The target is Plasmodium bis(5'-nucleosyl)-tetraphosphatase (asymmetrical): MKINIIKAFGILLCRLKKYNPVTTGDINKFEFLFLKASYADKHWTPPKGLHENNESGLETAVRETLEETGINKDKYKLLNYQKTLKYNVKDKPKETTYYLAMLLNNEENVILSDEHTDYKWIGSHESDTYNLPESLADLLKEAEEFLNKEQL

The starting design is a 91-residue minibinder: QNIFRLKDGGYIDYDEFKAAFAKYYRKNYDPNFDPDTQDDVSFDEFEAFFLRYAEEQRKKQGAKPASPSILKSLKRLARKFWAAMLYGDRV

Co-folded model of the target and the binder:
């Protein structure tokens, strides 16, 4: 069956940074889990994967997060924020939807599958360091705005 | 170098696979096929080729025949390679 539109779903998994010096206050207090692909241009994204039949987008995101990081859904709390990033590849529309979640224990281990060679907890100020597309960089800033309003 | 290693010691090189698939597709379907500009490829056909290719490579590498768990991993990999090669996944 030919897929007419590619839809991917992932978890934007957040944690609080360890205590930092008081000099900057709340700047960069959140970090987000990114995985480095083993293939192609070896880019960085949160855990994500393609939609499968009989799944909701959230079910896809939860399954892919478990498969790619070993982190079960009972280790994080889903928050009331999501965003769909829309883009084109070879003139065809594609979408990735990220559901924001907060890690319950900052020391949770990440166990990668063969699909990724590395992981990092990335702050929004590091988007250029990891060569993130503008849409992902904007997502991190928007997620931080949401988190700050939630007084987490 | 885009090497995808499996838990049984086998591995698949993404760039080598991409070249092999393009050659196969040109011979059997479209002599002008260019995976960098064309995305009209059936997933079922792609997966079938991927699985045959992967077993050939794993055999050359000394890996045992794929277990059910390795086959599941290979099918997952096929879906990821198909997405990366034909559709991109940077976002």
């Amino acid at each position: 069956m030919k897929i007419n539109i590619i839809k991917a779903f992932g978890i934007l998994l957040c944690r609080l940074k360890k205590y930092n010096p008081v000099t900057t206050g709340d700047i960069n207090k959140f970090e987000f889990l990114f995985l480095k692909a083993s293939y192609a241009d070896k880019h960085w994204t949160p855990p994500k994967g393609l939609h499968e039949n009989n799944e909701s987008g959230l079910e896809t995101a939860v399954r892919e997060t478990l498969e790619e990081t070993g982190i079960n859904k009972d280790k994080y709390k889903l928050l009331n924020y999501q965003k769909t990033l829309k883009y084109n590849v070879k003139d065809k529309p594609k979408e990735t939807t990220y559901y924001l979640a907060m890690l319950l224990n900052n020391e949770e281990n990440v166990i990668l599958s063969d699909e990724h060679t590395d992981y990092k907890w990335i702050g929004s100020h590091e988007s250029d360091t990891y060569n993130l597309p503008e849409s992902l960089a904007d997502l991190l800033k928007e997620a931080e705005e949401f988190l700050n309003k939630e007084q987490l | 170098q885009n090497i995808f290693r499996l838990k049984d010691g086998g591995y698949i090189d993404y760039d080598e696979f991409k070249a092999a698939f393009a050659k196969y597709y040109r011979k059997n379907y479209d002599p002008n096929f260019d995976p960098d500009t064309q995305d009209d490829v059936s997933f079922d056909e792609f997966e079938a080729f991927f699985l045959r290719y992967a077993e050939e490579q794993r055999k050359k590498q000394g890996a045992k025949p794929a277990s059910p768990s390795i086959l599941k991993s290979l099918k997952r990999l096929a879906r990821k390679f198909w997405a990366a090669m034909l559709y991109g996944d940077r976002v």

The site includes a target loop bearing Tyr39 and Ala40, an acidic patch of Glu64, Glu67, Glu68 and Glu115, and a basic stretch with Lys90, Lys92 and Lys94. The binder meets it mainly through helix 3, joined by strand 1, helix 1 and several loops. Every structure and effect on binding here is computed, not measured. Each trial is compared with the baseline, the best design so far.

Problem 1. Rate binder aspartate 44 to tyrosine: helps, hurts, or neutral?

Solution. Neutral, by prediction. Neither side chain makes steady contact with the target from this helix 2 position. Backbone hydrogen bonds from helix 3 to target Lys90 and Lys94 disappear without evident cost. The start remains the baseline.

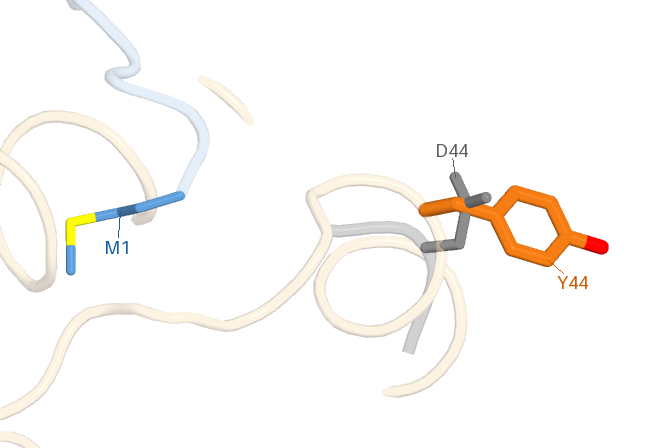
Binder aspartate 44 to tyrosine, with the old side chain gray, the new one orange and target Met1 blue. These views use one predicted model apiece and draw its polar contacts as dashes; only those that persist from model to model count as bonds in the text.

Problem 2. Is binder phenylalanine 4 to valine harmful or helpful to the complex?

Solution. Helpful, with a large predicted gain. On strand 1, phenylalanine lies against target Ser38, Tyr39, Asp114 and Glu115, while valine touches only Tyr39 and Asp114. A small, beta-branched residue may suit the strand and fit more easily between these target loops. Val4 enters the baseline.

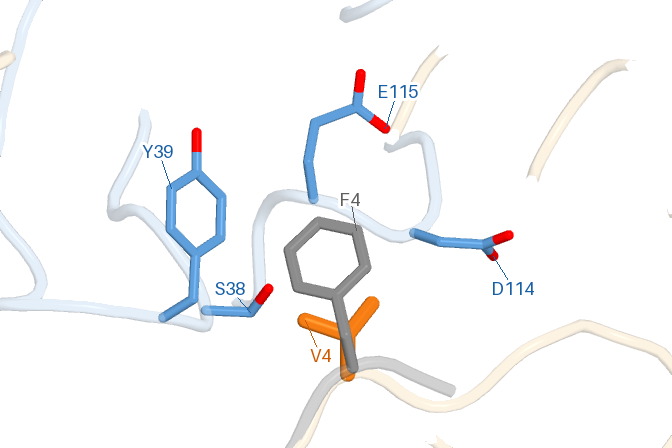
Binder phenylalanine 4 to valine, with target Ser38, Tyr39, Asp114 and Glu115.

Problem 3. Does binder aspartate 89 to tyrosine cost us anything in binding?

Solution. Yes, predicted binding weakens. In the baseline, this loop residue hydrogen-bonds through its backbone to target Lys48. Tyrosine merely rests against that lysine, and losing both the bond and a complementary charge may explain the cost. Asp89 stays.

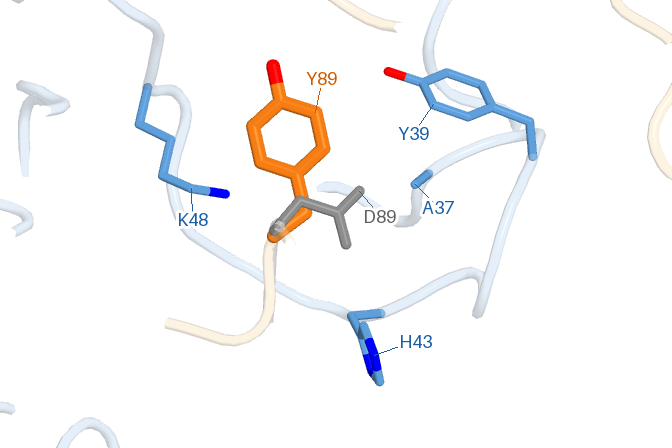
Binder aspartate 89 to tyrosine, with target Tyr39, His43 and Lys48.

Problem 4. Does binder leucine 86 to phenylalanine help or hurt?

Solution. It helps greatly in the model. This helix 3 residue loses its backbone hydrogen bond to target Lys90 and only grazes Val89, Lys90 and Lys94. The benefit may be indirect: neighboring binder Tyr87 gains contact with target Lys7 and Leu50, plus a hydrogen bond to the backbone of Ala8. Phe86 is carried forward.

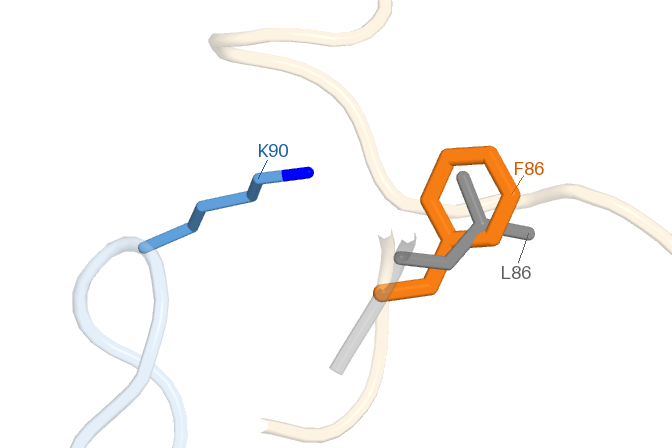
Binder leucine 86 to phenylalanine, with target Lys90.

Problem 5. Does binder glutamine 1 to aspartate make the association less stable?

Solution. No, computed stability is about the same. Both residues hydrogen-bond to target Lys42 through their backbone, so the side chain at this terminus probably matters little. The baseline is unchanged.

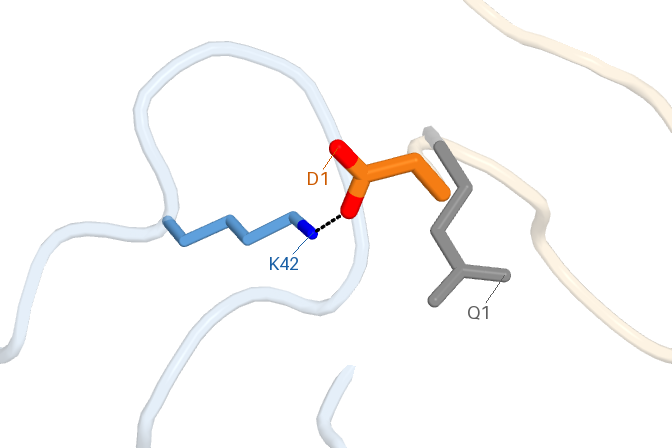
Binder glutamine 1 to aspartate, with target Lys42.

Problem 6. Rate binder aspartate 39 to tyrosine together with arginine 76 to lysine: helps, hurts, or neutral?

Solution. Hurts, by a wide predicted margin. At loop position 39, a salt bridge to target Lys92 becomes a hydrogen bond, and tyrosine lies against Lys90 and Lys92. On helix 3, binder Lys76 keeps arginine's salt bridges to target Glu64, Glu67, Glu68 and Glu115. These contacts do not explain so large a loss, and neither mutation can be blamed alone. Both are dropped.

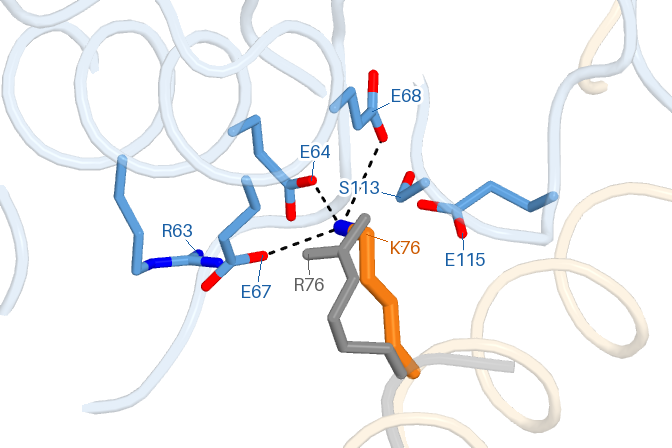
Binder arginine 76 to lysine, with target Arg63, Glu64, Glu67, Glu68 and Glu115.

Problem 7. Is binder valine 4 to leucine harmful or helpful to the complex?

Solution. Harmful, the model predicts. Leucine still touches target Asp114 but loses Tyr39. Since phenylalanine reaches Tyr39 and also trails valine, compact shape probably matters more than that contact alone. Val4 stays.

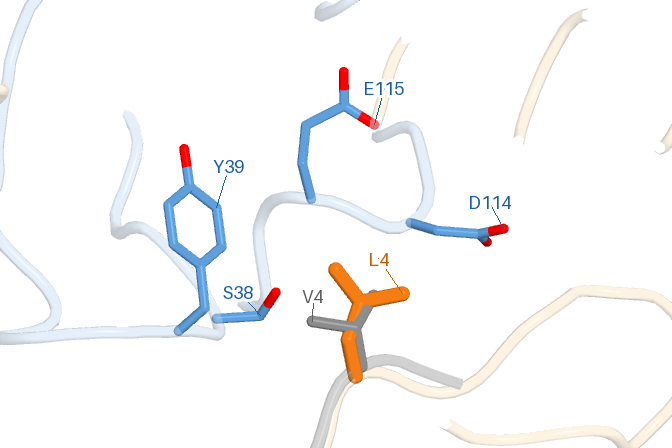
Binder valine 4 to leucine, with target Ser38, Tyr39, Asp114 and Glu115.

Problem 8. Does binder aspartate 39 to glycine cost us anything in binding?

Solution. No cost; predicted binding holds. Glycine gives up the salt bridge to target Lys92 and just brushes Lys90. That bridge appears dispensable, which suggests that trial 6 suffers from the added tyrosine, the lysine or their combination. The baseline keeps Asp39.

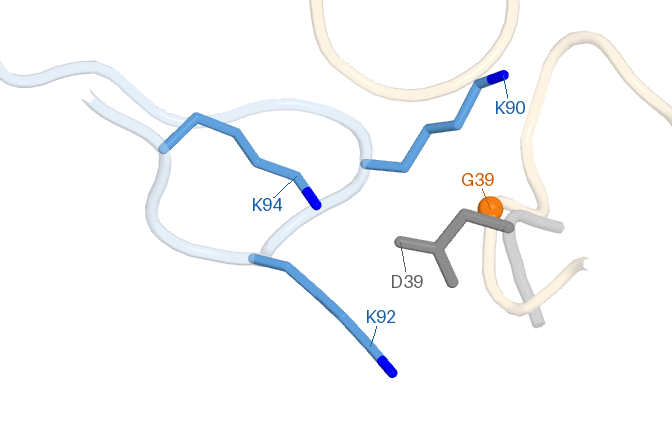
Binder aspartate 39 to glycine, with target Lys90, Lys92 and Lys94.

Problem 9. Does binder leucine 6 to lysine, paired with arginine 79 to tryptophan, help or hurt?

Solution. It hurts badly in the prediction. On strand 1, leucine sits against target Asp114, which lysine hardly reaches. On helix 3, tryptophan retains contact with target Leu50 but loses arginine's salt bridge to Glu52. Either loss could matter, and the trial cannot separate them. Neither mutation is kept.

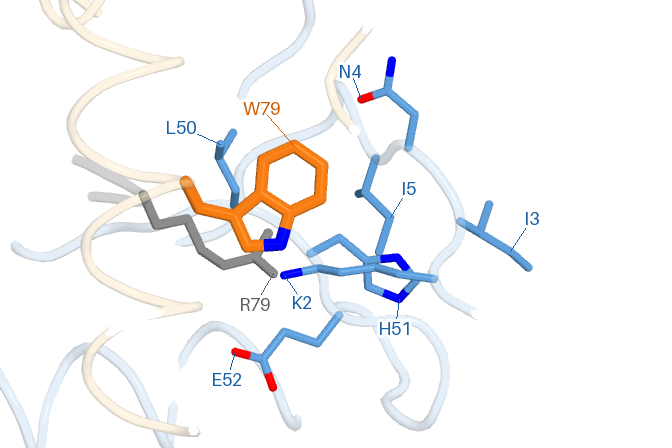
Binder arginine 79 to tryptophan, with target Leu50, His51 and Glu52.

Problem 10. Does binder tyrosine 14 to valine make the association less stable?

Solution. Yes, the modelled association is less stable. From helix 1, tyrosine covers target Tyr39 and Ala40, whereas valine reaches only Tyr39. Binder Asn2 also stops packing against both, so the large ring may help seat this part of the binder. Tyr14 stays.

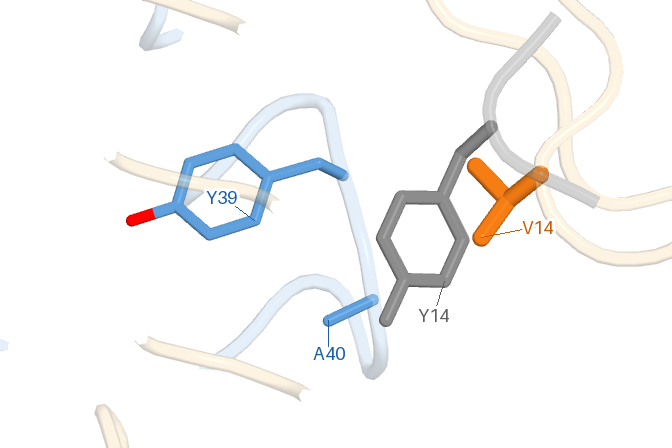
Binder tyrosine 14 to valine, with target Tyr39 and Ala40.

Problem 11. Rate binder glycine 88 to asparagine with arginine 90 to proline: helps, hurts, or neutral?

Solution. Hurts, with a large predicted loss. Asparagine adds a hydrogen bond to target His43 where glycine scarcely meets the target, and proline keeps arginine's contacts with target His43 and Pro133. Both mutations restrict the backbone and may strain the binder's last loop, though their separate effects are unknown. The baseline stands.

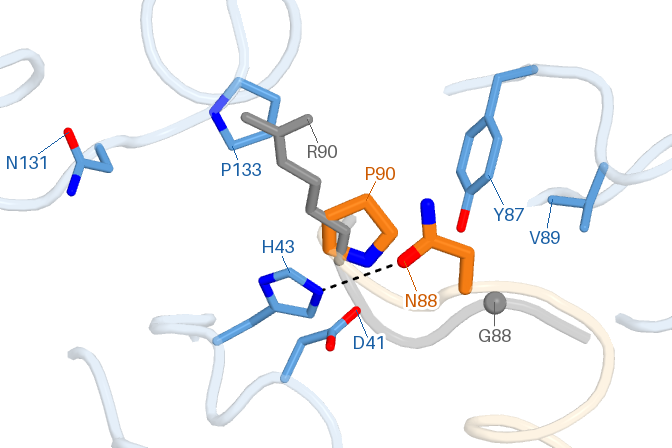
Binder glycine 88 to asparagine and arginine 90 to proline, with target His43, Tyr87, Val89 and Pro133.

Problem 12. Is binder arginine 90 to lysine harmful or helpful to the complex?

Solution. Neither; the prediction is roughly neutral. Lysine lies against target His43 and Pro133 just as arginine does, so another long, positive side chain seems to serve equally well. The baseline keeps Arg90.

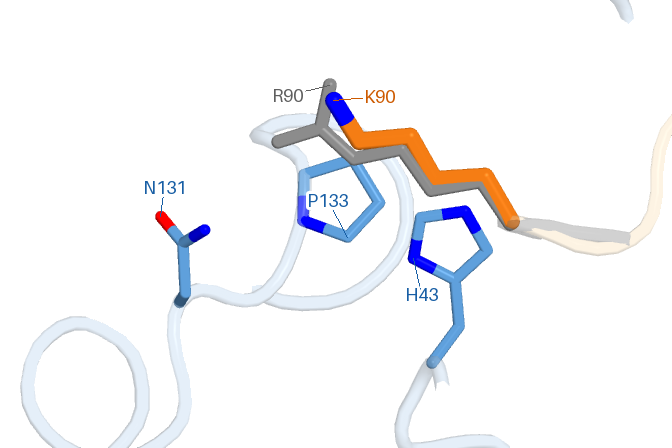
Binder arginine 90 to lysine, with target His43, Asn131 and Pro133.

Problem 13. Does binder glutamine 1 to asparagine cost us anything in binding?

Solution. No, binding is expected to hold. The backbone hydrogen bond to target Lys42 persists. Elsewhere, binder Arg76 loses salt bridges to target Glu64 and Glu67 but also moves clear of the like-charged Arg63, perhaps an offsetting change. The baseline is unchanged.

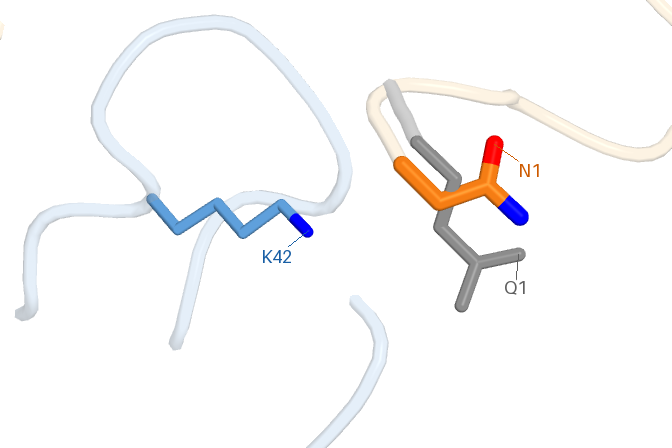
Binder glutamine 1 to asparagine, with target Lys42.

Problem 14. Does binder glutamine 1 to aspartate, paired with phenylalanine 43 to leucine, help or hurt?

Solution. It helps, by prediction. On helix 2, leucine makes a hydrophobic contact with target Ile6, where phenylalanine has no lasting target partner. Binder Asp1 keeps the backbone bond to target Lys42, and binder Asn2 gains a hydrogen bond to that lysine. Since Asp1 alone is neutral in trial 5, Leu43 probably supplies the gain, alone or in concert with it. Both enter the baseline.

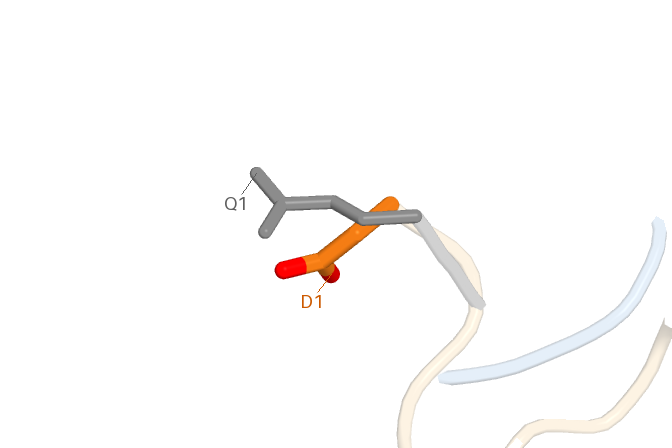
Binder glutamine 1 to aspartate, with no target residue close enough to be drawn.

Problem 15. Does binder lysine 7 to serine make the association less stable?

Solution. No, predicted stability is about the same. The loop lysine forms a salt bridge with target Asp114, which serine only skims. Competition from water may leave that bridge worth little. The baseline keeps Lys7.

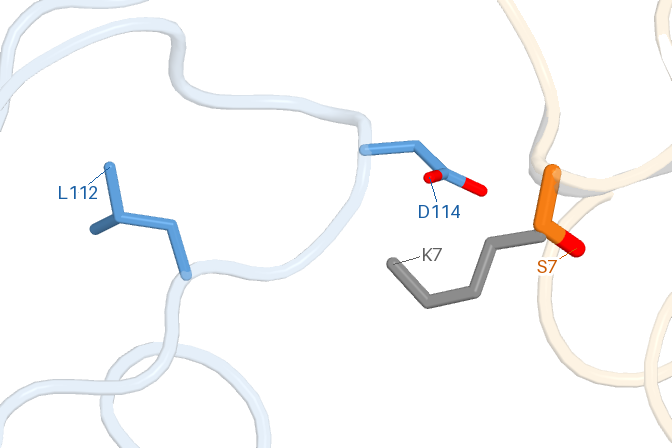
Binder lysine 7 to serine, with target Leu112 and Asp114.

The best design carries Asp1, Val4, Leu43 and Phe86. Its interface is confidently modelled, and it is predicted to bind far better than the start.

Its sequence is: DNIVRLKDGGYIDYDEFKAAFAKYYRKNYDPNFDPDTQDDVSLDEFEAFFLRYAEEQRKKQGAKPASPSILKSLKRLARKFWAAMFYGDRV

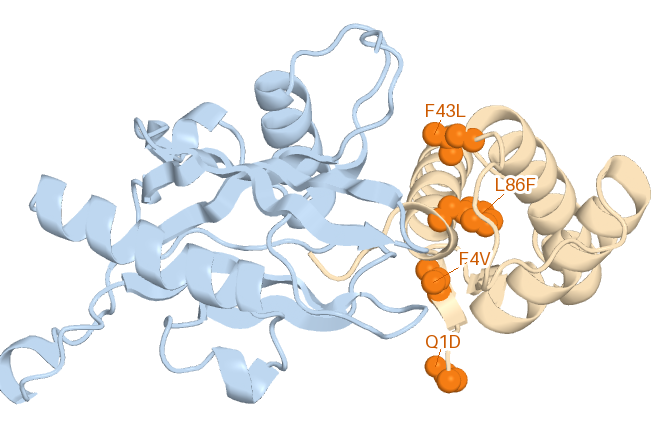
The final complex, with the target pale blue, the binder pale orange and side chains that differ from the start as orange spheres.

The predictions favor a binder with compact valine at position 4, beside target Tyr39 and Asp114, and tyrosine at 14, covering target Tyr39 and Ala40. They favor phenylalanine at 86, apparently to settle binder Tyr87 against the target, and probably leucine at 43, against target Ile6. On helix 3, binder Arg76 and Lys80 offer positive charge to the acidic patch, while Arg79 pairs with target Glu52, though none is tested alone. Binder positions 1, 7, 39 and 90 each tolerate the single mutations tried.

The predictions disfavor larger residues at binder position 4, valine at 14 and tyrosine at 89. They weigh heavily against the binder pairs Tyr39 with Lys76, Lys6 with Trp79, and Asn88 with Pro90. Overall, they seem to favor a well-fitting side chain over one that simply touches more of the target.